Interviewer: The target is GL18085, from Sophophora: MIDSVCSDFNRSYLSNVSLVVRNSRVYFDTFLLRRLDPGVTMDLEFRIGVPKTREYKRIFQYSLDMCSILALKKSSMFKRWFSTFFEAGNFPRYCPVHPNHYFLKDYNYNTLFIPTFLYAGQYKVTFNMTQYRDKRKTRDFVVACAFYAEIK

The starting design is a 78-residue minibinder: NNPPEVMDADELIKELKEKMREALKRLIKIAKENGLEPPPPVPPDEYTEEQVEEMVFFIVQLLFFGWIFGFFGAIFSN

Modelled complex:
Amino acid sequence: MIDSVCSDFNRSYLSNVSLVVRNSRVYFDTFLLRRLDPGVTMDLEFRIGVPKTREYKRIFQYSLDMCSILALKKSSMFKRWFSTFFEAGNFPRYCPVHPNHYFLKDYNYNTLFIPTFLYAGQYKVTFNMTQYRDKRKTRDFVVACAFYAEIK
Amino acid sequence: NNPPEVMDADELIKELKEKMREALKRLIKIAKENGLEPPPPVPPDEYTEEQVEEMVFFIVQLLFFGWIFGFFGAIFSN
Repeated sequence: MIDSVCSDFNRSYLSNVSLVVRNSRVYFDTFLLRRLDPGVTMDLEFRIGVPKTREYKRIFQYSLDMCSILALKKSSMFKRWFSTFFEAGNFPRYCPVHPNHYFLKDYNYNTLFIPTFLYAGQYKVTFNMTQYRDKRKTRDFVVACAFYAEIK
Repeated sequence: NNPPEVMDADELIKELKEKMREALKRLIKIAKENGLEPPPPVPPDEYTEEQVEEMVFFIVQLLFFGWIFGFFGAIFSN
């Protein structure tokens, strides 16, 4: 089970968002308003909850350019998983990502893999997305979200 | 304020594996310090290379969904 909380998002980048989950299928739509160039960075933190203190302790942190993750679509390790995703919508396969209507239709989230050896417990995953602006030497905030999940 | 590096797939996978080995050791330490119950079978002091690869696969899924759900997280509530 996943609960999500987004603290903020930049409305100059995204507009009109629709997400529906029904019968293990995902339908979503969004309009990207500004081009995302190489330099769009995702900071991921993965944390495990400690029941006694209710603290979420960091297990993993990684920052990468989202355009680098698209390179994995041809890797033998990930190729099949990416294919199931790309067949369900029109998500971009390459950077730069142009302003457009992006969607998923009838995506089966049962294709998600979760390792069986993870400790049972509460987990928190946070994402912070920024876009580096080379001309200004600054970073634009795009979105920040936290996702809470239980593994049994 | 440095621009991010764009990595090829092999370099990214190698770096993620190294980072995940460190992360899994940290997970074991946190679990032992806080009395968390390990899943069966009981994990050793370090995970196998196959388990590291499974975690890398899992993290890549999270990173990619972070892109998608980051766009939609503000409206997602149930």

How does it sit?

Designer: Helix 1 runs along target Ile59, Phe60, Tyr62 and Leu72. Helix 2 meets a hydrophobic surface including target Phe46, Trp81 and Phe113, and the connecting loop covers target Phe117 and Tyr119. All structures and binding effects here come from a prediction model, not laboratory measurement. Edits are always to the binder, and carry forward only when a mutant beats the current lead.

Interviewer: Take F57Y and L62N, in helix 2. Phe57 touches target Met77, Phe78, Trp81 and Phe113; Leu62 grazes target Leu44 and Phe46.

Designer: Computed binding is about level, so the start stays. Tyr57 keeps the ring's partners, and Asn62 gives up little.

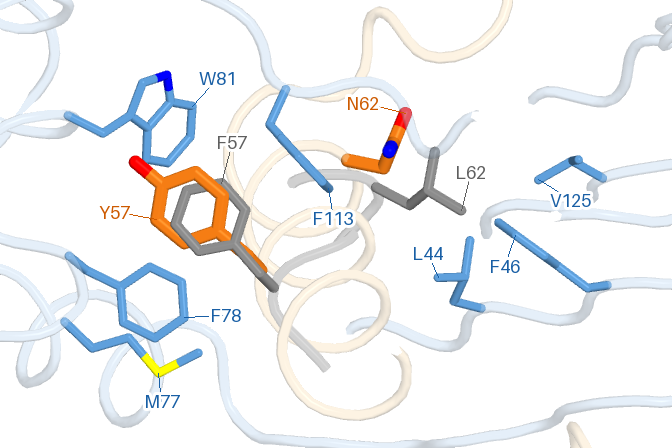
F57Y and L62N near target Trp81 and Phe46, with old side chains gray, new ones orange and target residues blue. Here and below, any dashes link polar atoms that lie close in one sampled model; a bond that most other predictions lack is treated as absent in the text.

Interviewer: And L63Y with G66N, in that helix? Leu63 meets target Leu44, Leu64 and Ile69; Gly66 hardly reaches the target.

Designer: This mutant outperforms in silico and becomes the current lead. Tyr63 adds target Met42 and Phe60, and hydrogen-bonds to the target's Tyr62 backbone. Asn66 reaches target Phe127 and Phe147. Fuller packing probably helps, though the edits aren't tested separately.

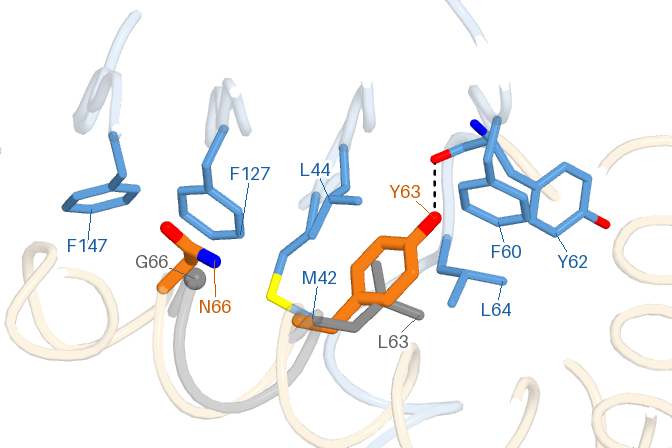
L63Y and G66N beside target Phe60, Tyr62 and Phe127.

Interviewer: What about E15D, V56T, N66G and A74G? Glu15 hydrogen-bonds to target Tyr62; the others touch target Met77, Phe127 and Val21, respectively.

Designer: The prediction hardly moves. Asp15 and Thr56 keep their partners, while both glycines make only faint contact. Asn66 therefore looks dispensable.

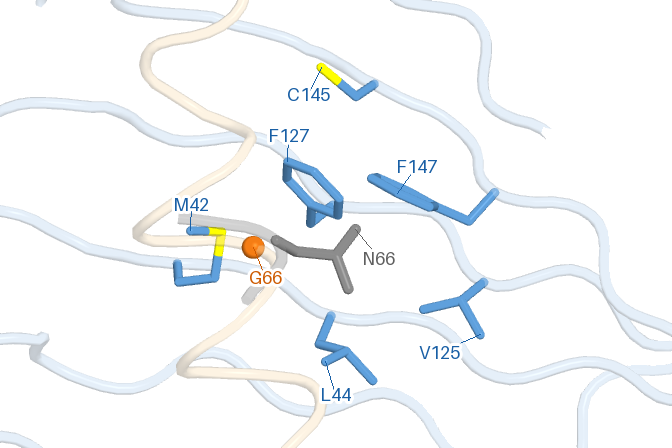
N66G near target Phe127 and Phe147.

Interviewer: V6I and F76Q lie near opposite ends. Val6 touches target Asp65, and Phe76 target Ile2 and Ile114.

Designer: They tie in silico. Ile6 adds target Pro38 and Gln76 has no stable partner, suggesting the tail's tip contributes little.

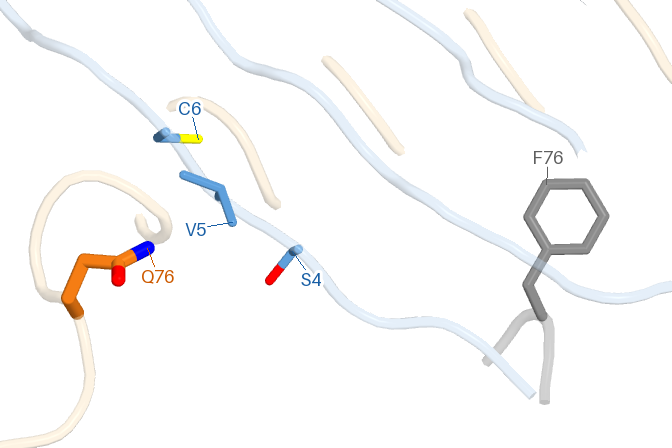
F76Q near target Ser4, Val5 and Cys6, with the old binder overlaid on the new pose.

Interviewer: How about V6K, E54D, F64I and F71V? Val6 touches target Asp65, Glu54 target Pro115, Phe64 target Trp81, Phe82 and Phe85, and Phe71 target Val26.

Designer: Predicted binding holds steady. Lys6 loosens, Asp54 loses Pro115, and Val71 moves to target Leu19. Ile64 keeps the aromatic partners, so a nonpolar side chain without a ring may suffice.

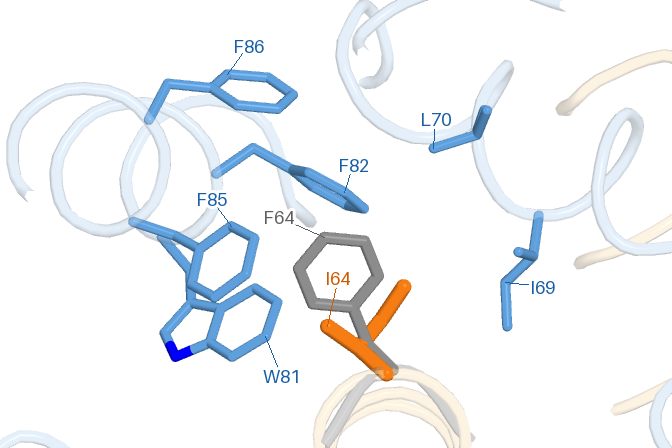
F64I among target Trp81, Phe82 and Phe85.

Interviewer: Consider L12K, L16Y, F65L and G70A. In helix 1, Leu12 touches target Ser68 and Leu72, and Leu16 target Tyr62. Phe65 meets target Trp81, Phe85, Tyr107 and Leu112; Gly70 brushes target Phe147.

Designer: Computed binding goes down, and the pose shifts. Tyr16 and Ala70 gain contacts, but Lys12 loses Leu72 and Leu65 retains only Leu112. A charge beside hydrophobic Leu72 may be costly.

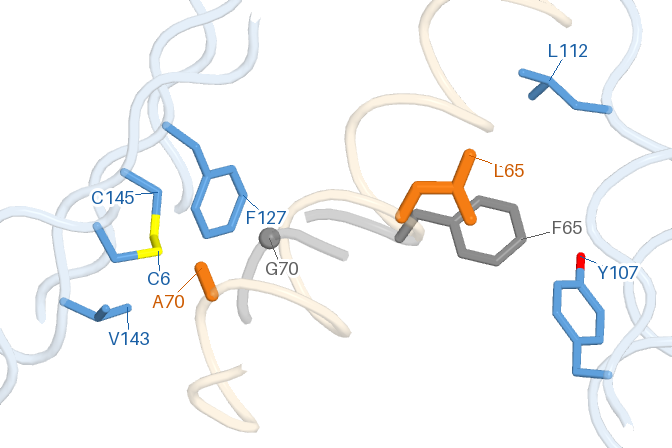
G70A and F65L near target Phe127 and Leu112, with the old binder overlaid on the new pose.

Interviewer: And R26M with L62M? Arg26, in helix 1, skims target Ile59; Leu62 now rests against target Leu44 and Phe46.

Designer: The model sees little difference. Met26 settles on Ile59 and Met62 trades Leu44 for target Val125, apparently an even hydrophobic exchange.

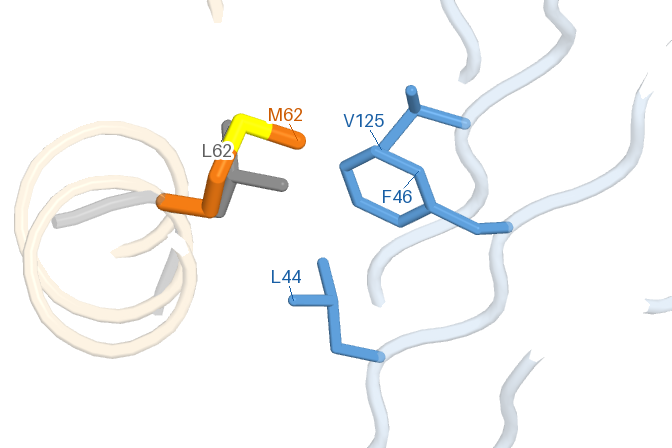
L62M beside target Leu44, Phe46 and Val125.

Interviewer: Suppose R26M comes with L62D, F64Y and N66Q, again starting from Leu62 by target Phe46, Phe64 by target Phe85 and Asn66 by target Phe127.

Designer: That is another computed draw. Tyr64 hydrogen-bonds to the target's Pro92 backbone, and Gln66 keeps asparagine's partners. Asp62 still touches Phe46, so that position seems tolerant even of charge.

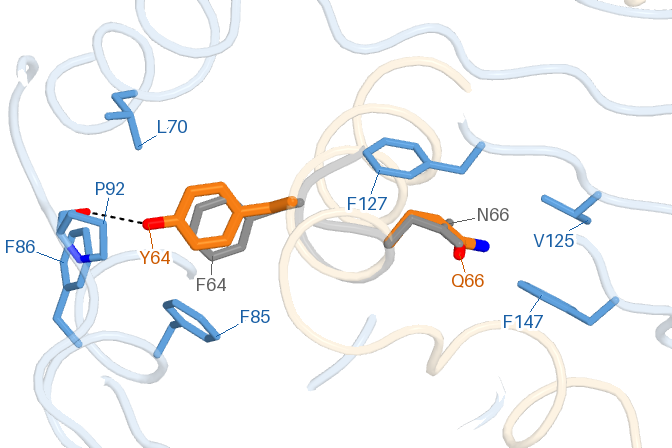
F64Y and N66Q near target Pro92 and Phe127.

Interviewer: What of Q51A and I75Y? Gln51, in helix 2, touches target Phe117; the tail's Ile75 touches target Tyr109 and Leu112.

Designer: Predicted binding is essentially unchanged. Ala51 still reaches Phe117, while Tyr75 finds no lasting partner, again suggesting a forgiving tail end.

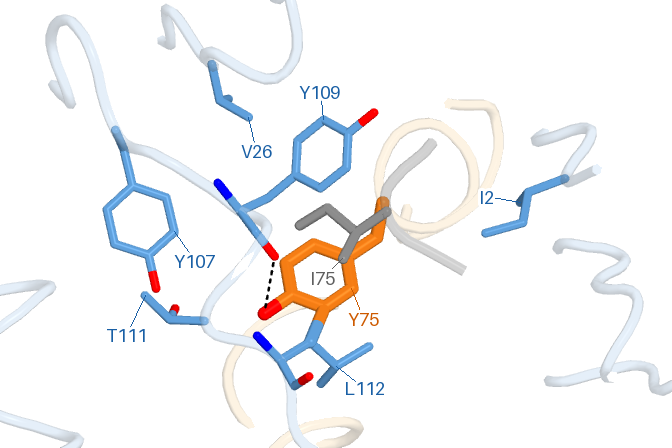
I75Y near target Tyr109 and Leu112.

Interviewer: Take A23K, A31V, P39V and G73F. Ala23 meets target Ile59 and Phe60, and Ala31 target Tyr119. The loop's Pro39 covers target Phe117, Leu118 and Tyr119; Gly73 grazes target Ile2.

Designer: This mutant comes out behind in the prediction. Phe73 gains target Phe147, but Lys23 loses Ile59, Val31 loses contact, and Val39 keeps only Phe117. Proline's rigid ring may hold the loop against that patch.

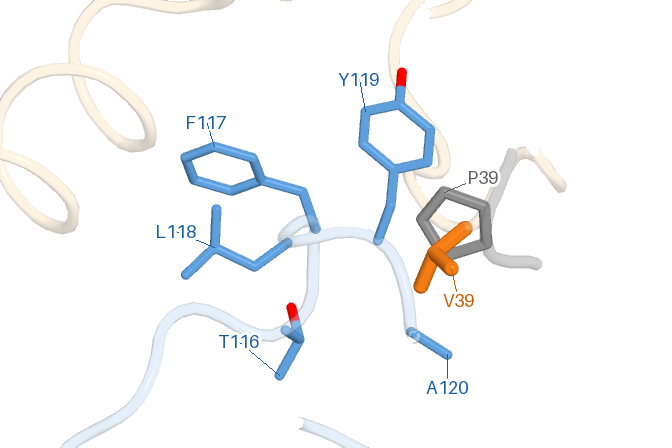
P39V beside target Phe117, Leu118 and Tyr119.

Interviewer: And V6A, L12E, L27E and Y63F? Val6 touches target Asp65, Leu12 target Leu72, and Leu27 target Ile48, Ile59 and Tyr119. Tyr63 bonds to the target backbone.

Designer: They are predicted to impair binding. Ala6 loosens and Phe63, lacking a hydroxyl, loses that bond. Glu12 and Glu27 hydrogen-bond to target Tyr62 and Tyr123 but abandon Leu72 and Ile48. The new bonds probably don't repay placing charges on hydrophobic surface.

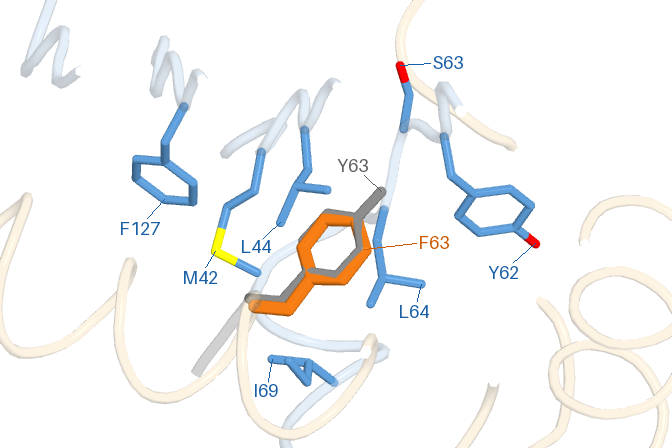
Y63F among target Met42, Leu44 and Tyr62.

Interviewer: How about K19W, E54V, F58V and Y63L? Lys19 touches target Tyr62, and Glu54 target Phe113, Pro115 and Phe117. Phe58 meets target Phe46, Ile114, Pro115 and Leu118; Tyr63 reaches target Phe60.

Designer: Computed binding goes down sharply, with a shifted pose. Trp19 adds target Gln61, but Val54 keeps only Phe117, Val58 loses Phe46, Ile114 and Leu118, and Leu63 loses Phe60 and the backbone bond. Shrinking several neighbors together likely leaves helix 2 poorly seated.

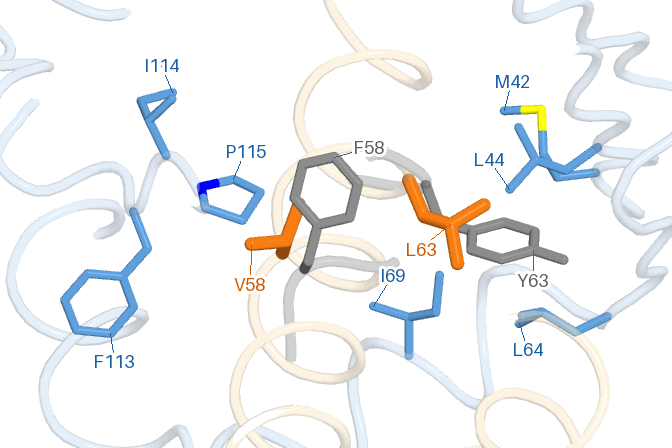
Y63L and F58V near target Leu44, Phe113 and Pro115.

Interviewer: Consider A23W, F65L, I68V and G73Y. Ala23 touches target Ile59 and Phe60, Phe65 target Trp81 and Tyr107, and Ile68 target Phe28 and Phe91. Gly73 is nearly free.

Designer: The result is even in silico. Leu65 keeps only Trp81 and Val68 loses Phe28. Trp23 reaches target Tyr62 and Tyr73 target Phe147, perhaps compensating. So F65L needn't explain the earlier drop.

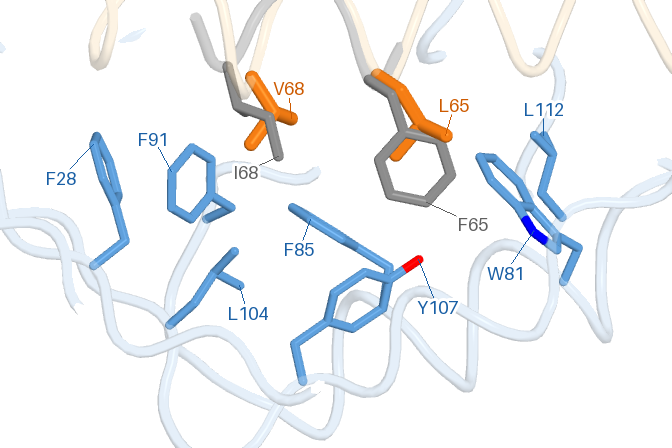
F65L and I68V near target Trp81 and Phe91.

Interviewer: What about A31L, E53D, Y63P and G70R? Ala31 touches target Tyr119, Glu53 skims target Met77, Gly70 brushes target Phe147, and Tyr63 spans target Met42 to Ile69.

Designer: Predicted binding stays about level, though the pose shifts. Leu31 and Asp53 touch the same partners, Arg70 has none, and Pro63 keeps only Met42. The contacts don't explain this tolerance, but Tyr63 is evidently not indispensable.

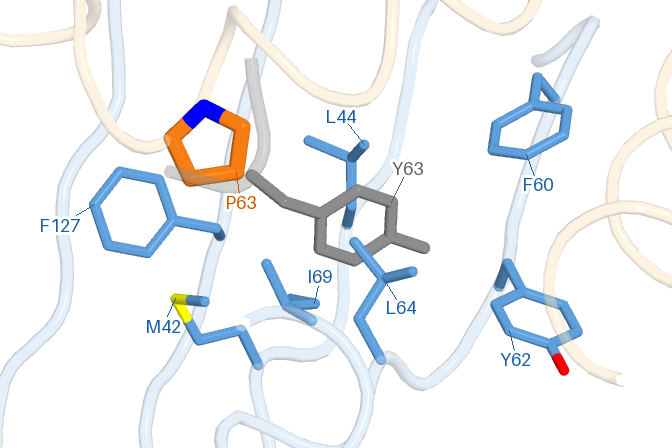
Y63P near target Met42, Leu44 and Phe60.

Interviewer: And E53D, F65Y, W67F and I68P? Glu53 skims target Met77. Around helix 2's end, Phe65 touches target Tyr107, Trp67 target Met66, Leu70, Pro92 and Met129, and Ile68 target Phe28, Phe85 and Phe91.

Designer: This mutant is more likely to bind, by the model, and becomes the current lead. Asp53 stays peripheral. Tyr65 hydrogen-bonds to Tyr107, Phe67 trades Met129 for target Met42, and Pro68 keeps Phe91. The new bond and a stiffer helix exit may help, but no edit is isolated.

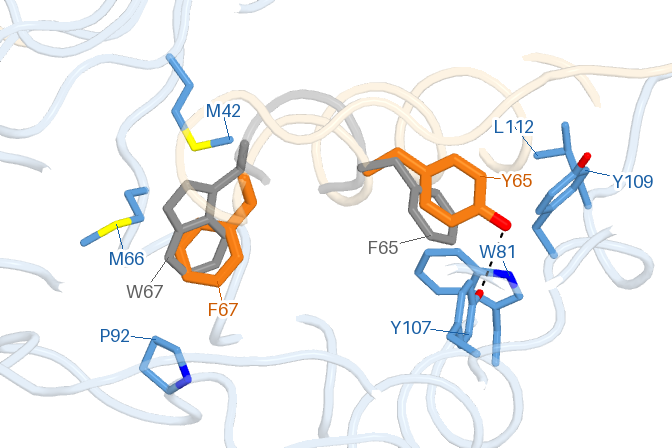
W67F and F65Y near target Met42, Met66 and Tyr107.

Interviewer: Take P3A, R26M, Y47E and I75H. Pro3 touches target Tyr132, the loop's Tyr47 target Phe117, and Ile75 target Ile2. Arg26 now hydrogen-bonds to the target's Ile59 backbone.

Designer: It underperforms in silico. All the edited positions lose or loosen their contacts, and binder Pro39 leaves Phe117. R26M appeared in neutral mutants earlier, so the loosened loop is a plausible cause.

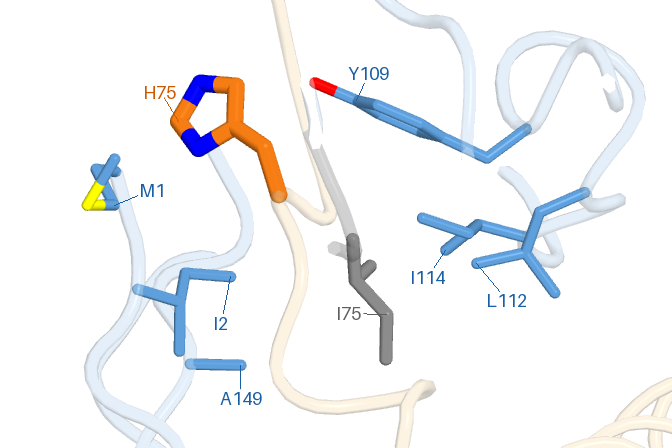
I75H near target Ile2 and Leu112.

Interviewer: And Y63V, N66D, F67M and F72M? Tyr63 bonds to the target backbone, Asn66 and Phe72 touch target Phe147, and Phe67 reaches target Leu70 and Pro92.

Designer: The mutant is less likely to bind, by the model. Val63 loses the bond, Asp66 loses Phe147, and Met67 loses Leu70 and Pro92, although Met72 adds target Leu112. Thinner packing and a charge beside target Phe127 may both contribute.

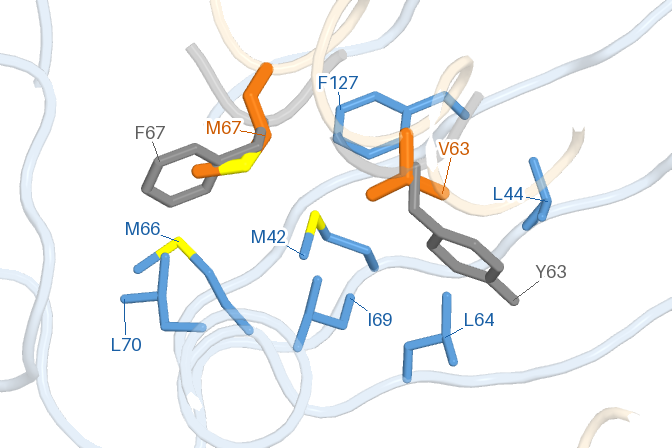
Y63V and F67M near target Met42, Leu44 and Leu70.

Interviewer: Which design is best overall?

Designer: The one carrying E53D, L63Y, F65Y, G66N, W67F and I68P. It comes out far ahead of the start in the prediction, with a confidently modelled interface: NNPPEVMDADELIKELKEKMREALKRLIKIAKENGLEPPPPVPPDEYTEEQVDEMVFFIVQLYFYNFPFGFFGAIFSN

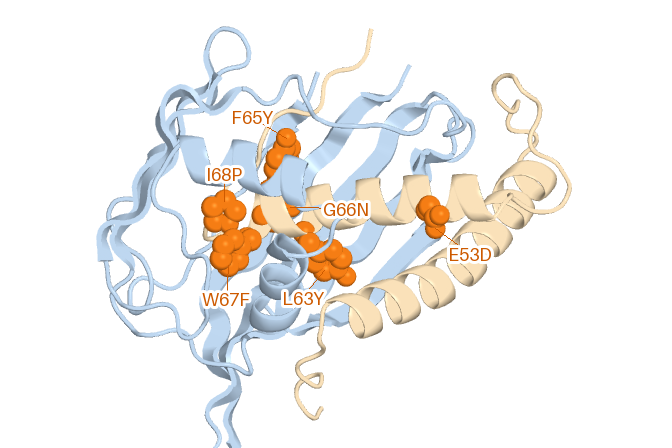
The final complex, with the target pale blue, the binder pale orange and changed side chains as orange spheres.

Interviewer: What does this target want from a binder?

Designer: The predictions favor broad hydrophobic coverage: binder Leu12 and Leu27 in helix 1, Pro39 and Tyr47 over target Phe117, aromatics at 57 and 58, and nonpolar bulk at 64. They favor tyrosines at 63 and 65, which both pack and hydrogen-bond, with Phe67 and Pro68 following. Binder positions 62, 66, 75 and 76 look more flexible. Since the edits came in groups, these preferences are inferences, but the predictions argue against charges at 12, 27 or 47, and against shrinking several helix 2 side chains together.